Engineer: How does a nanobody grip a surface where hydrophobic side chains lie among charged ones, across helix, strand and loop? That is the problem posed by the biopolymer transport protein ExbD/TolR from Pseudomonadota.

Target: MVTLVVDFDNSLTWNGQPINGEADLQAHLREIASGPEASRPEFHLQPNRLADYKTVIHVMADAQRLGVTKLVIVGQEQFADGK

Starting nanobody: QVQLQESGGGLVQAGGSLRLSCAASGRTDSIGLYGWYRQAPGKERELVATISSGGRLHYADSVRGRFTIARDNAKNTVYLQMNSLNPEDTAVYYCNALAKEPYTRLFPWYWGQGTQVTVSS

Structure prediction before any mutation:
């Protein structure tokens, strides 16, 4: 399991470690999207309720286009509620 | 188990308009986020716009003010109205949906097959 926190200041932490820019984010995402599907970890996106929507959408867009398939959204589930 | 079908692409002159449609079928009540992405030749696929089930919108900076995303829940269809098109908007446009999987915590996403938009000068 991997956890990406989007904090109130829109900073990103990957399993408790800072992400240093877009290239670093993409490298982490590519790594977890590689290899046999059964061995790929769940990707847990944990947005702070005060994080900018733009930042959260950007992270999801990167994950999606880079082939991450086991997404879990932790906390406010505003994207998956069919209501 | 969501299927997406795009339509409405084609050839248009610069300054023109097109409306893309994305028809969703299958477990459409589980969809929480629709998106449009595009990929120009030799470039990475990029986000264009999203609309959540609650109506929350997001647009890429390059299309803000020119493109409008909208949904028709009765038809399970999402639209992308594209105005003031320029040659840099030429790309294959893909519909995308994020859905909640029943009985798990997973949120799989689904892609359509894409529709070509070509903007001539």
């Amino acid at each position: 399991m991997v956890t990406l926190v989007v904090d109130f200041d829109n900073s990103l932490t990957w399993n408790g470690q800072p992400i240093n820019g877009e290239a670093d984010l993409q490298a982490h995402l590519r790594e977890i999207a590689s290899g046999p599907e059964a061995s790929r970890p769940e990707f847990h996106l944990q947005p702070n309720r005060l994080a900018d929507y733009k930042t959260v959408i950007h992270v999801m867009a990167d994950a999606q286009r880079l082939g991450v398939t086991k997404l879990v959204i932790v906390g406010q589930e505003q994207f998956a509620d069919g209501k | 188990q969501v299927q997406l079908q795009e339509s409405g692409g084609g050839l248009v002159q610069a300054g023109g308009s097109l409306r893309l449609s994305c028809a969703a079928s299958g477990r459409t009540d589980s969809i929480g986020l629709y998106g449009w992405y595009r990929q120009a030749p030799g470039k990475e696929r990029e986000l264009v716009a999203t609309i959540s089930s609650g109506g929350r919108l997001h647009y890429a900076d390059s299309v803000r003010g020119r493109f409008t995303i909208a949904r028709d829940n009765a038809k399970n269809t999402v639209y992308l109205q594209m105005n003031s098109l320029n040659p840099e908007d030429t790309a294959v446009y893909y519909c995308n949906a994020l859905a909640k999987e029943p009985y798990t915590r997973l949120f799989p996403w689904y892609w359509g097959q894409g529709t070509q938009v070509t903007v001539s000068s």

Analyst: Structures and outcomes here are judged by computer prediction, with nothing measured in a lab. Numbering is sequential along each chain, not by an antibody scheme. Every swap is in the binder, and each step is compared with the template, the best design so far.

Engineer: What does T50D/S53V do in CDR2? Thr50 grazes target Tyr53 and Ile57, and Ser53 hydrogen-bonds to the backbone of target Asp81.

Analyst: It brings a large predicted loss, leaving no reliable pose. A charge beside target Ile57 could be costly, but the two swaps cannot be separated.

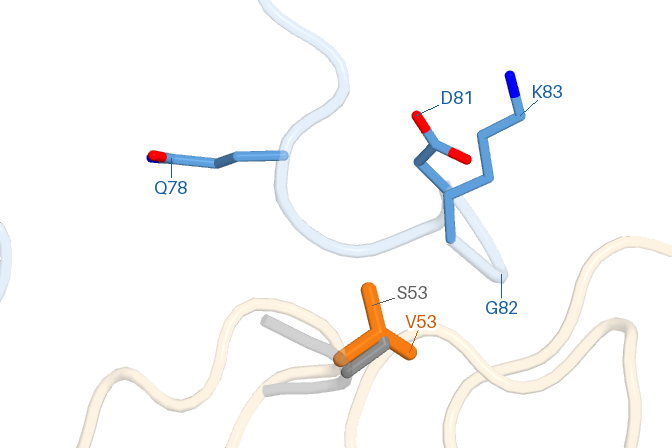
S53V is laid onto the earlier pose near target Gln78, Asp81 and Lys83, with the old side chain gray, the new one orange and target residues blue. Each close-up shows one of several predicted models, with close polar atoms joined by dashes; only those that persist from model to model count as bonds in the text.

Engineer: And S53A alone, removing that hydrogen-bonding hydroxyl?

Analyst: Predicted binding is about the same. Alanine only brushes target Phe79, Asp81 and Gly82, so the bond seems dispensable. The template stays.

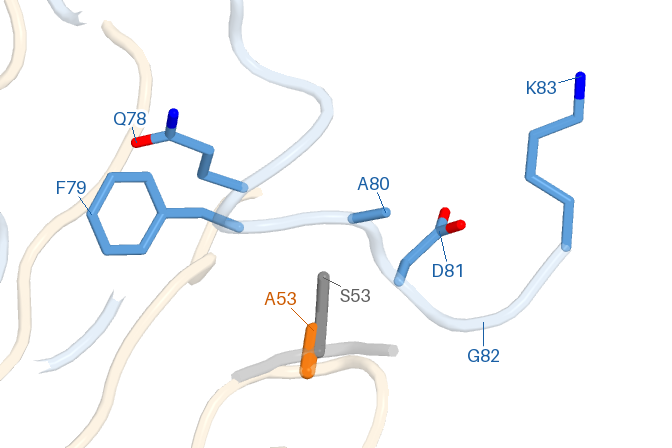
S53A is shown with target Phe79, Asp81 and Gly82.

Engineer: I31N changes a CDR1 residue with no steady target contact. Does it matter?

Analyst: The variant is predicted to bind more weakly. Asn31 skims target Gln76 and Ala80. Despite some new packing elsewhere, binder Tyr37 loses target Gln64 and binder Glu44 loses its salt bridge to target Arg30, suggesting a shifted fit.

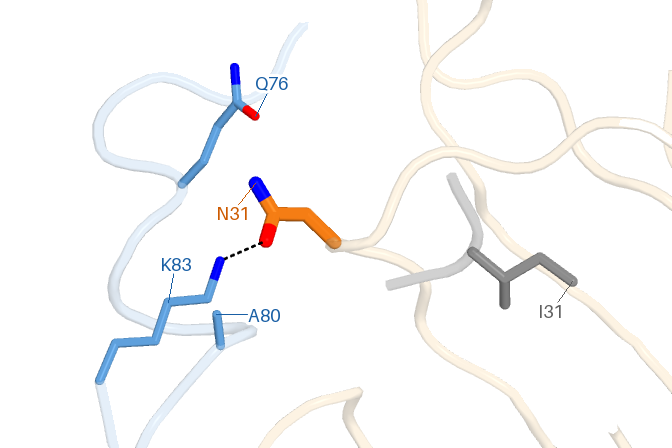
I31N is shown near target Gln76, Ala80 and Lys83, with the old binder laid onto the new pose.

Engineer: In CDR3, Leu98 rests against target Leu71, while Lys100 has no steady partner. What about L98K/K100I?

Analyst: A large predicted loss, and no trustworthy pose. Putting a charge against a hydrophobic patch is a plausible cause, though K100I may contribute.

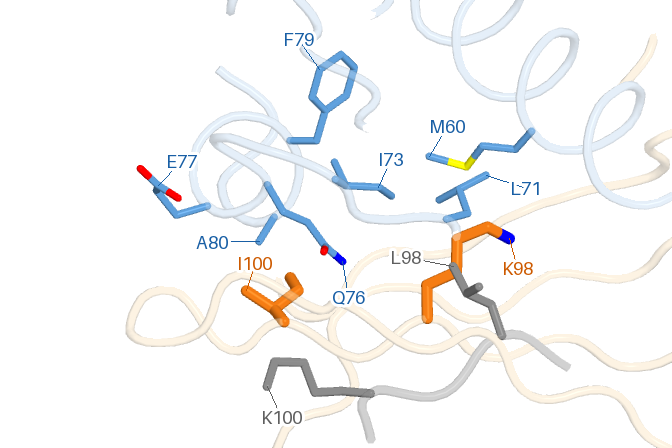
L98K/K100I is shown with target Met60, Leu71, Ile73 and Phe79.

Engineer: S53N/L106V changes the serine bonded to target Asp81 and a CDR3 leucine lying against target Glu42 and Lys70. How does it fare?

Analyst: It is predicted to bind more weakly. Asn53 hardly reaches target Asp81, and Val106 keeps only target Lys70. New backbone bonds form nearby, but binder Arg105 leaves target Val72. Valine may be too short, though neither swap is isolated.

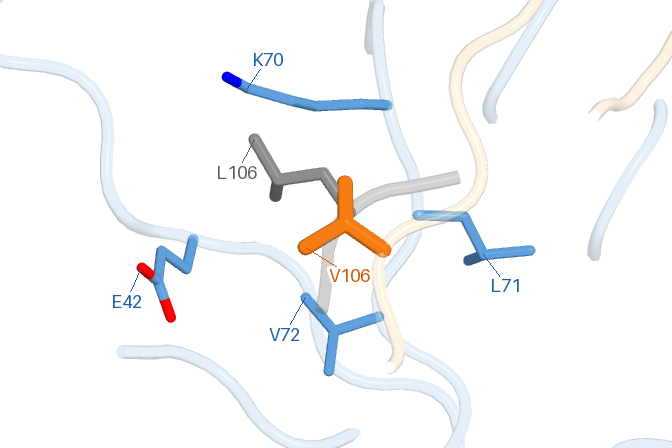
L106V is shown with target Glu42, Lys70, Leu71 and Val72.

Engineer: Arg56 in CDR2 leans on target Tyr53. What happens with R56L?

Analyst: There is a predicted loss. Leucine still touches that tyrosine, so the contacts do not explain it. Arginine's charge or reach may matter.

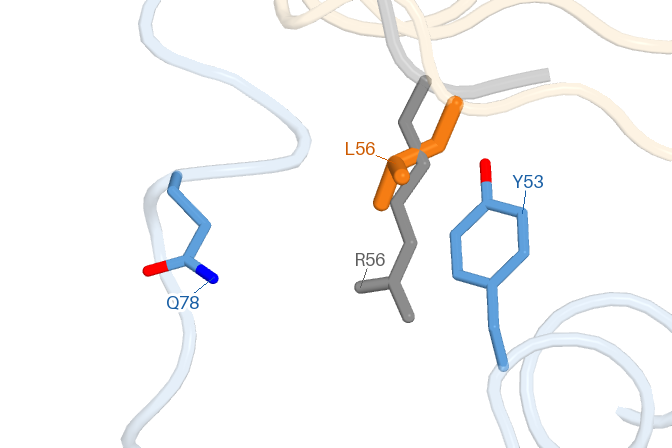
R56L is shown with target Tyr53 and Gln78.

Engineer: D29S/P108A alters CDR1 and CDR3, where neither old residue steadily touches the target. What follows?

Analyst: A predicted gain, and this becomes the template. Neither new residue makes steady contact either. Binder Ser52 now meets target Phe79, while binder Tyr37 loses target Ala61 and Gln64. The loops may settle differently, but neither swap can take the credit alone.

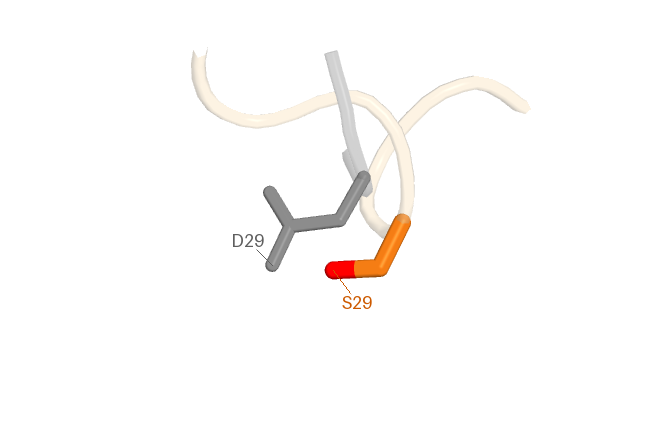
D29S is shown with no target residue close enough to draw.

Engineer: What does L98G do, removing the side chain that meets target Leu71?

Analyst: The design is predicted to bind far more weakly. Glycine makes no steady contact, and hydrogen bonds gained from binder Tyr37 and Asn96 to target Gln64 do not compensate. Together with the lysine variant, this suggests the position needs hydrophobic bulk.

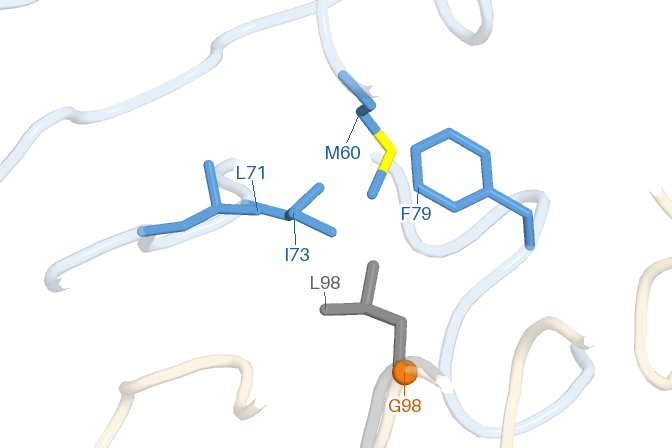
L98G is shown with target Met60, Leu71, Ile73 and Phe79.

Engineer: In this template, Arg56 touches target Tyr53 and Asp81 and hydrogen-bonds to the backbone of target Gln78. How about R56Y?

Analyst: That gives a predicted loss. Tyrosine retains only target Tyr53. Like leucine, it lacks the long, positively charged side chain that probably suits the neighborhood of target Asp81.

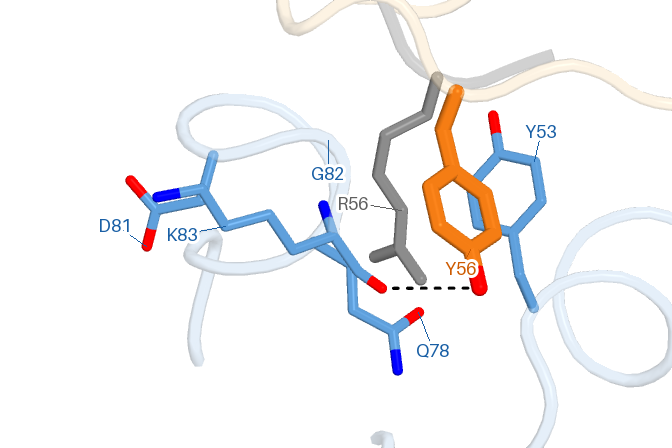
R56Y is shown with target Tyr53, Gln78 and Asp81.

Engineer: Phe107 in CDR3 shares a backbone hydrogen bond with target Leu71 and contacts target Leu71, Ile73 and Phe79. What about F107V?

Analyst: Valine is predicted to bind more weakly. It keeps the bond and the two aliphatic partners but misses target Phe79, and binder Leu98 loses target Leu71. The large ring probably holds this hydrophobic cluster together.

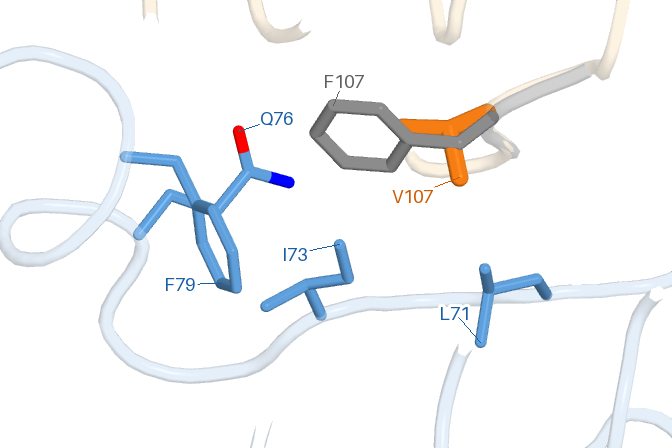
F107V is shown with target Leu71, Ile73, Gln76 and Phe79.

Engineer: And W109T? That CDR3 tryptophan lies against target Gln64 and Leu71.

Analyst: It is predicted to bind more tightly and becomes the template. Threonine keeps target Gln64. Binder Tyr37 regains target Ala61 and its bond to target Gln64, and binder Glu44 forms a salt bridge with target Arg30. The smaller side chain may let the framework sit closer to the helices.

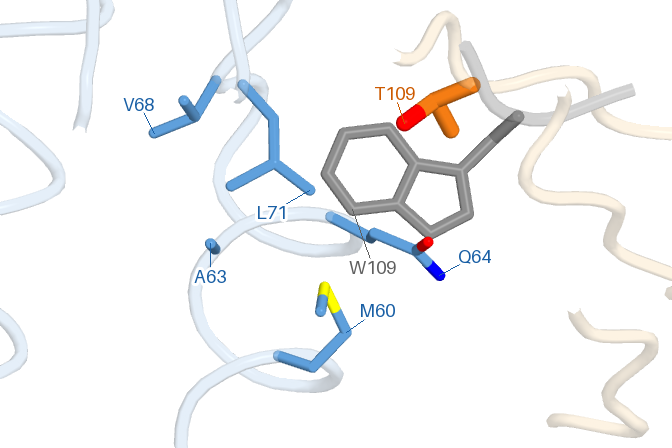
W109T is shown with target Met60, Gln64, Val68 and Leu71.

Engineer: G54Q/H58V is in CDR2. Gly54 brushes target Asp81 and Lys83, and His58 contacts target Lys54 and Ile57. What is the effect?

Analyst: Predicted binding hardly changes, so the template stays. Gln54 grazes target Gln78, while Val58 keeps both partners and adds target Tyr53. Binder Thr50 gains target Ile57, and binder Asp61 pairs with target Lys54. Histidine seems replaceable, though the swaps could offset each other.

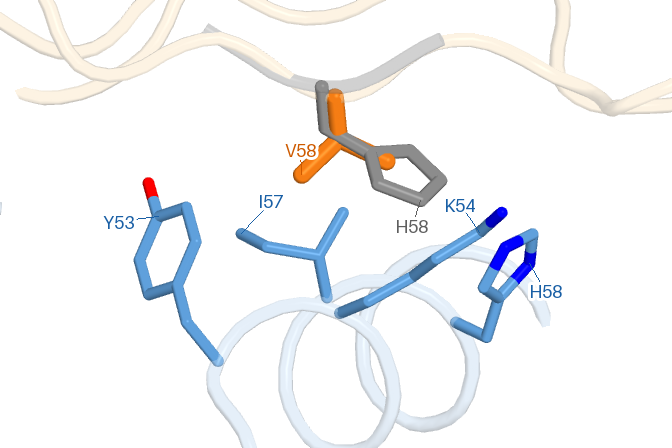
H58V is shown with target Tyr53, Lys54, Ile57 and His58.

Engineer: Binder Leu57 in CDR2 only skims target Tyr53. What does L57D do?

Analyst: The prediction stays level. Aspartate skims the same residue, with small rearrangements elsewhere. This side chain probably faces mostly solvent.

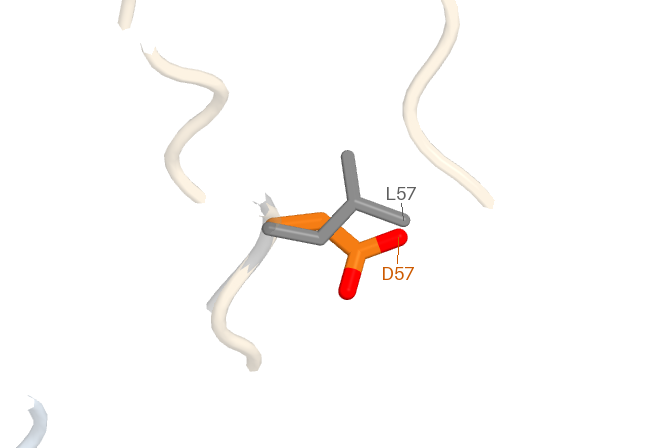
L57D is shown with no target residue near enough to draw.

Engineer: Gly32 in CDR1 has faint contact with target Phe79. What about G32L?

Analyst: A predicted gain, making this the template. Leucine sits against target Phe79, probably burying more of the ring. Binder Arg56 picks up target Asp81 and the backbone of target Gln78, although binder Tyr37 loses its bond to target Gln64.

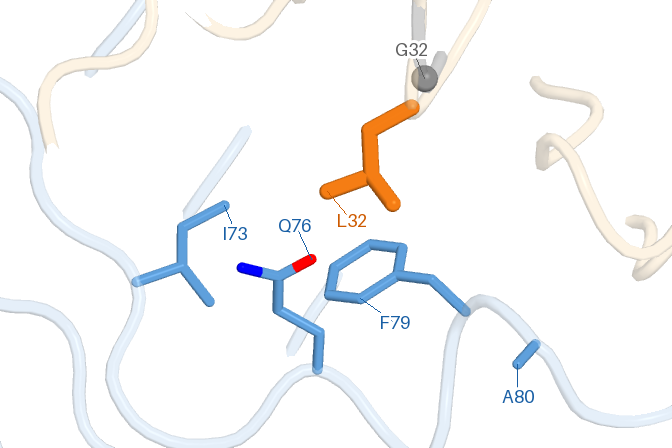
G32L is shown with target Ile73, Gln76, Phe79 and Ala80.

Engineer: Gly54 now shares a backbone hydrogen bond with target Phe79. How does G54D fare?

Analyst: It is predicted to bind more weakly. Aspartate merely grazes target Gln78, the bond disappears, and binder Leu33 and Ser52 also lose target Phe79. Repulsion from target Asp81 may displace this stretch.

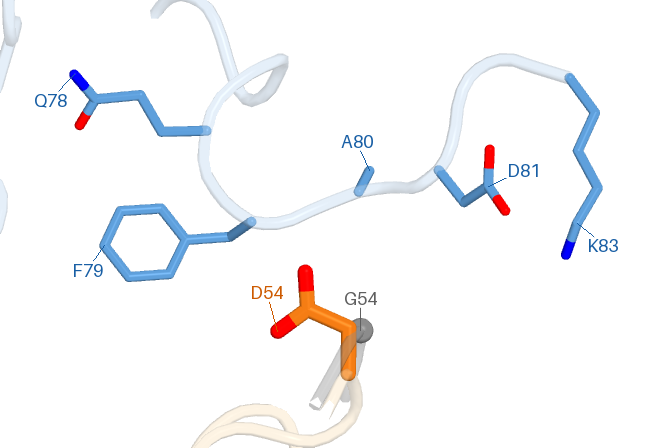
G54D is shown with target Gln78, Phe79, Asp81 and Lys83.

Engineer: And L57F, at the leucine that skims target Tyr53?

Analyst: There is no real predicted change. The ring reaches target Lys83, but that peripheral contact seems to add little.

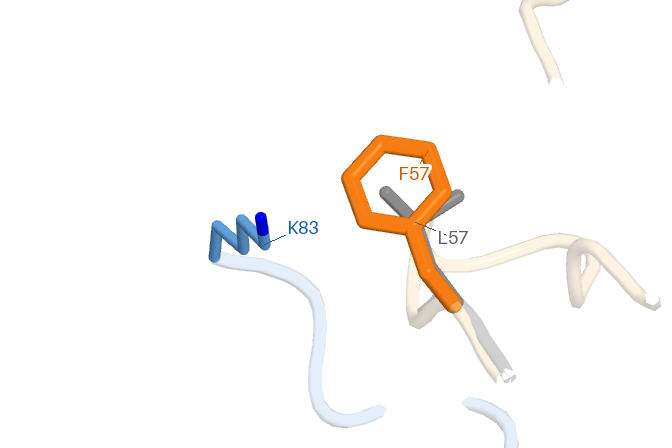
L57F is shown with target Lys83.

Engineer: Leu33 in CDR1 touches target Ile57 and Phe79. What happens with L33I?

Analyst: Predicted binding holds steady. Isoleucine keeps target Phe79 and trades target Ile57 for Met60, apparently an even hydrophobic exchange.

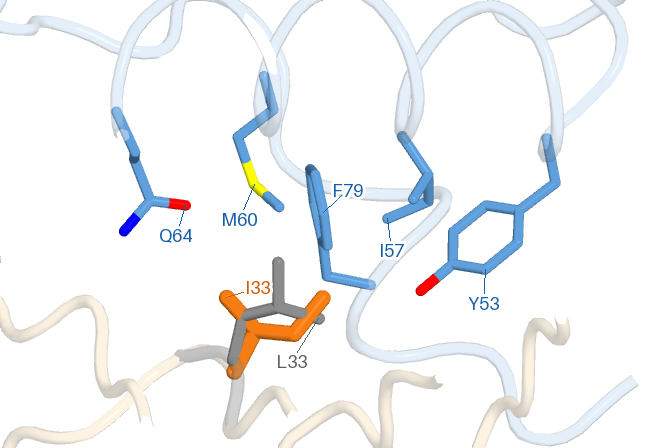
L33I is shown with target Ile57, Met60 and Phe79.

Engineer: What about L57I, again beside target Tyr53?

Analyst: It is predicted to bind about as well. Isoleucine makes the same glancing contact, consistent with a tolerant position.

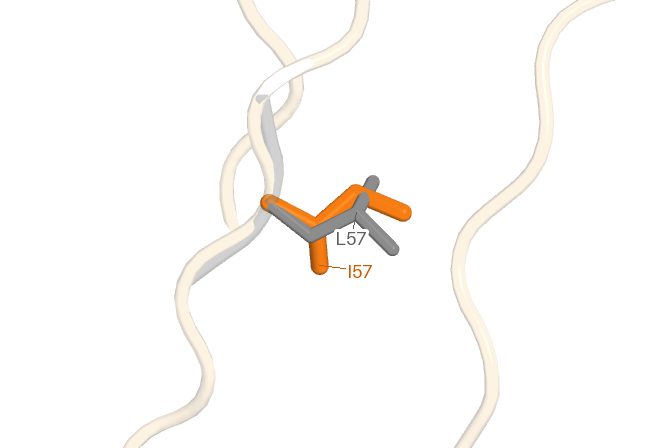
L57I is shown without target residues, none being close enough.

Engineer: G54Y replaces the glycine whose backbone bonds to target Phe79. What does that do?

Analyst: The prediction is essentially unchanged, and the template stays. Tyrosine bonds through its backbone to target Asp81 instead and lies against target Asp81 and Lys83, while binder Arg56 loses target Asp81. The new contacts seem to balance those lost, so size alone is unlikely to explain the aspartate result.

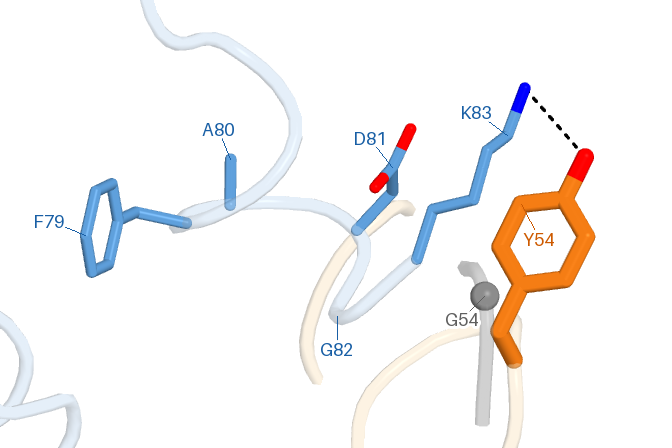
G54Y is shown with target Phe79, Asp81 and Lys83.

Engineer: Which design comes out best overall?

Analyst: The one carrying D29S/G32L/P108A/W109T. It has a confidently modelled interface and is predicted to bind far more tightly than the start.

Final nanobody: QVQLQESGGGLVQAGGSLRLSCAASGRTSSILLYGWYRQAPGKERELVATISSGGRLHYADSVRGRFTIARDNAKNTVYLQMNSLNPEDTAVYYCNALAKEPYTRLFATYWGQGTQVTVSS

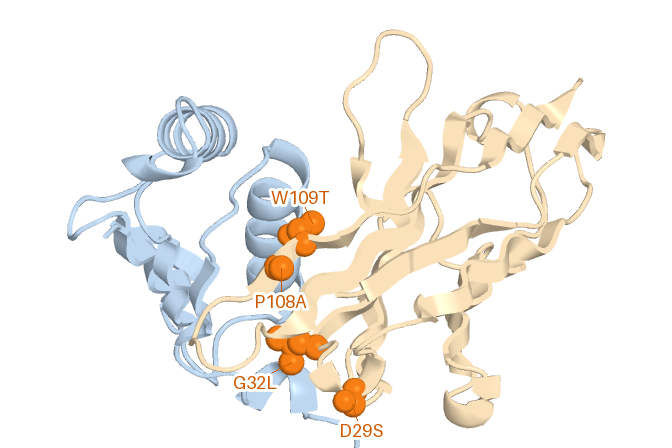
The final complex has the target in pale blue, the binder in pale orange and the side chains changed from the start as orange spheres.

Engineer: So what does this target want from a binder?

Analyst: The predictions favor hydrophobic cover for target Met60, Leu71, Ile73 and Phe79. That means binder Leu98 and the large ring of Phe107, whose backbone also bonds to target Leu71, plus leucine at 32 and leucine or isoleucine at 33. They favor arginine at binder 56, reaching target Tyr53, Gln78 and Asp81, and threonine over tryptophan at 109, beside target Gln64. Ser29 and Ala108 are favored as a pair. Around this core, the model has binder Asn96 bonding to target Gln64, and salt bridges from binder Glu44 to target Arg30 and Arg65 and from binder Arg105 to target Glu42.

Binder position 57 is tolerant, 53 accepts alanine and 54 accepts tyrosine. The predictions disfavor shrinking 98 or 107, leucine or tyrosine at 56, asparagine at 31 and aspartate at 54. Aspartate at 50, lysine at 98 and valine at 106 are also suspect, though each appears only alongside another swap.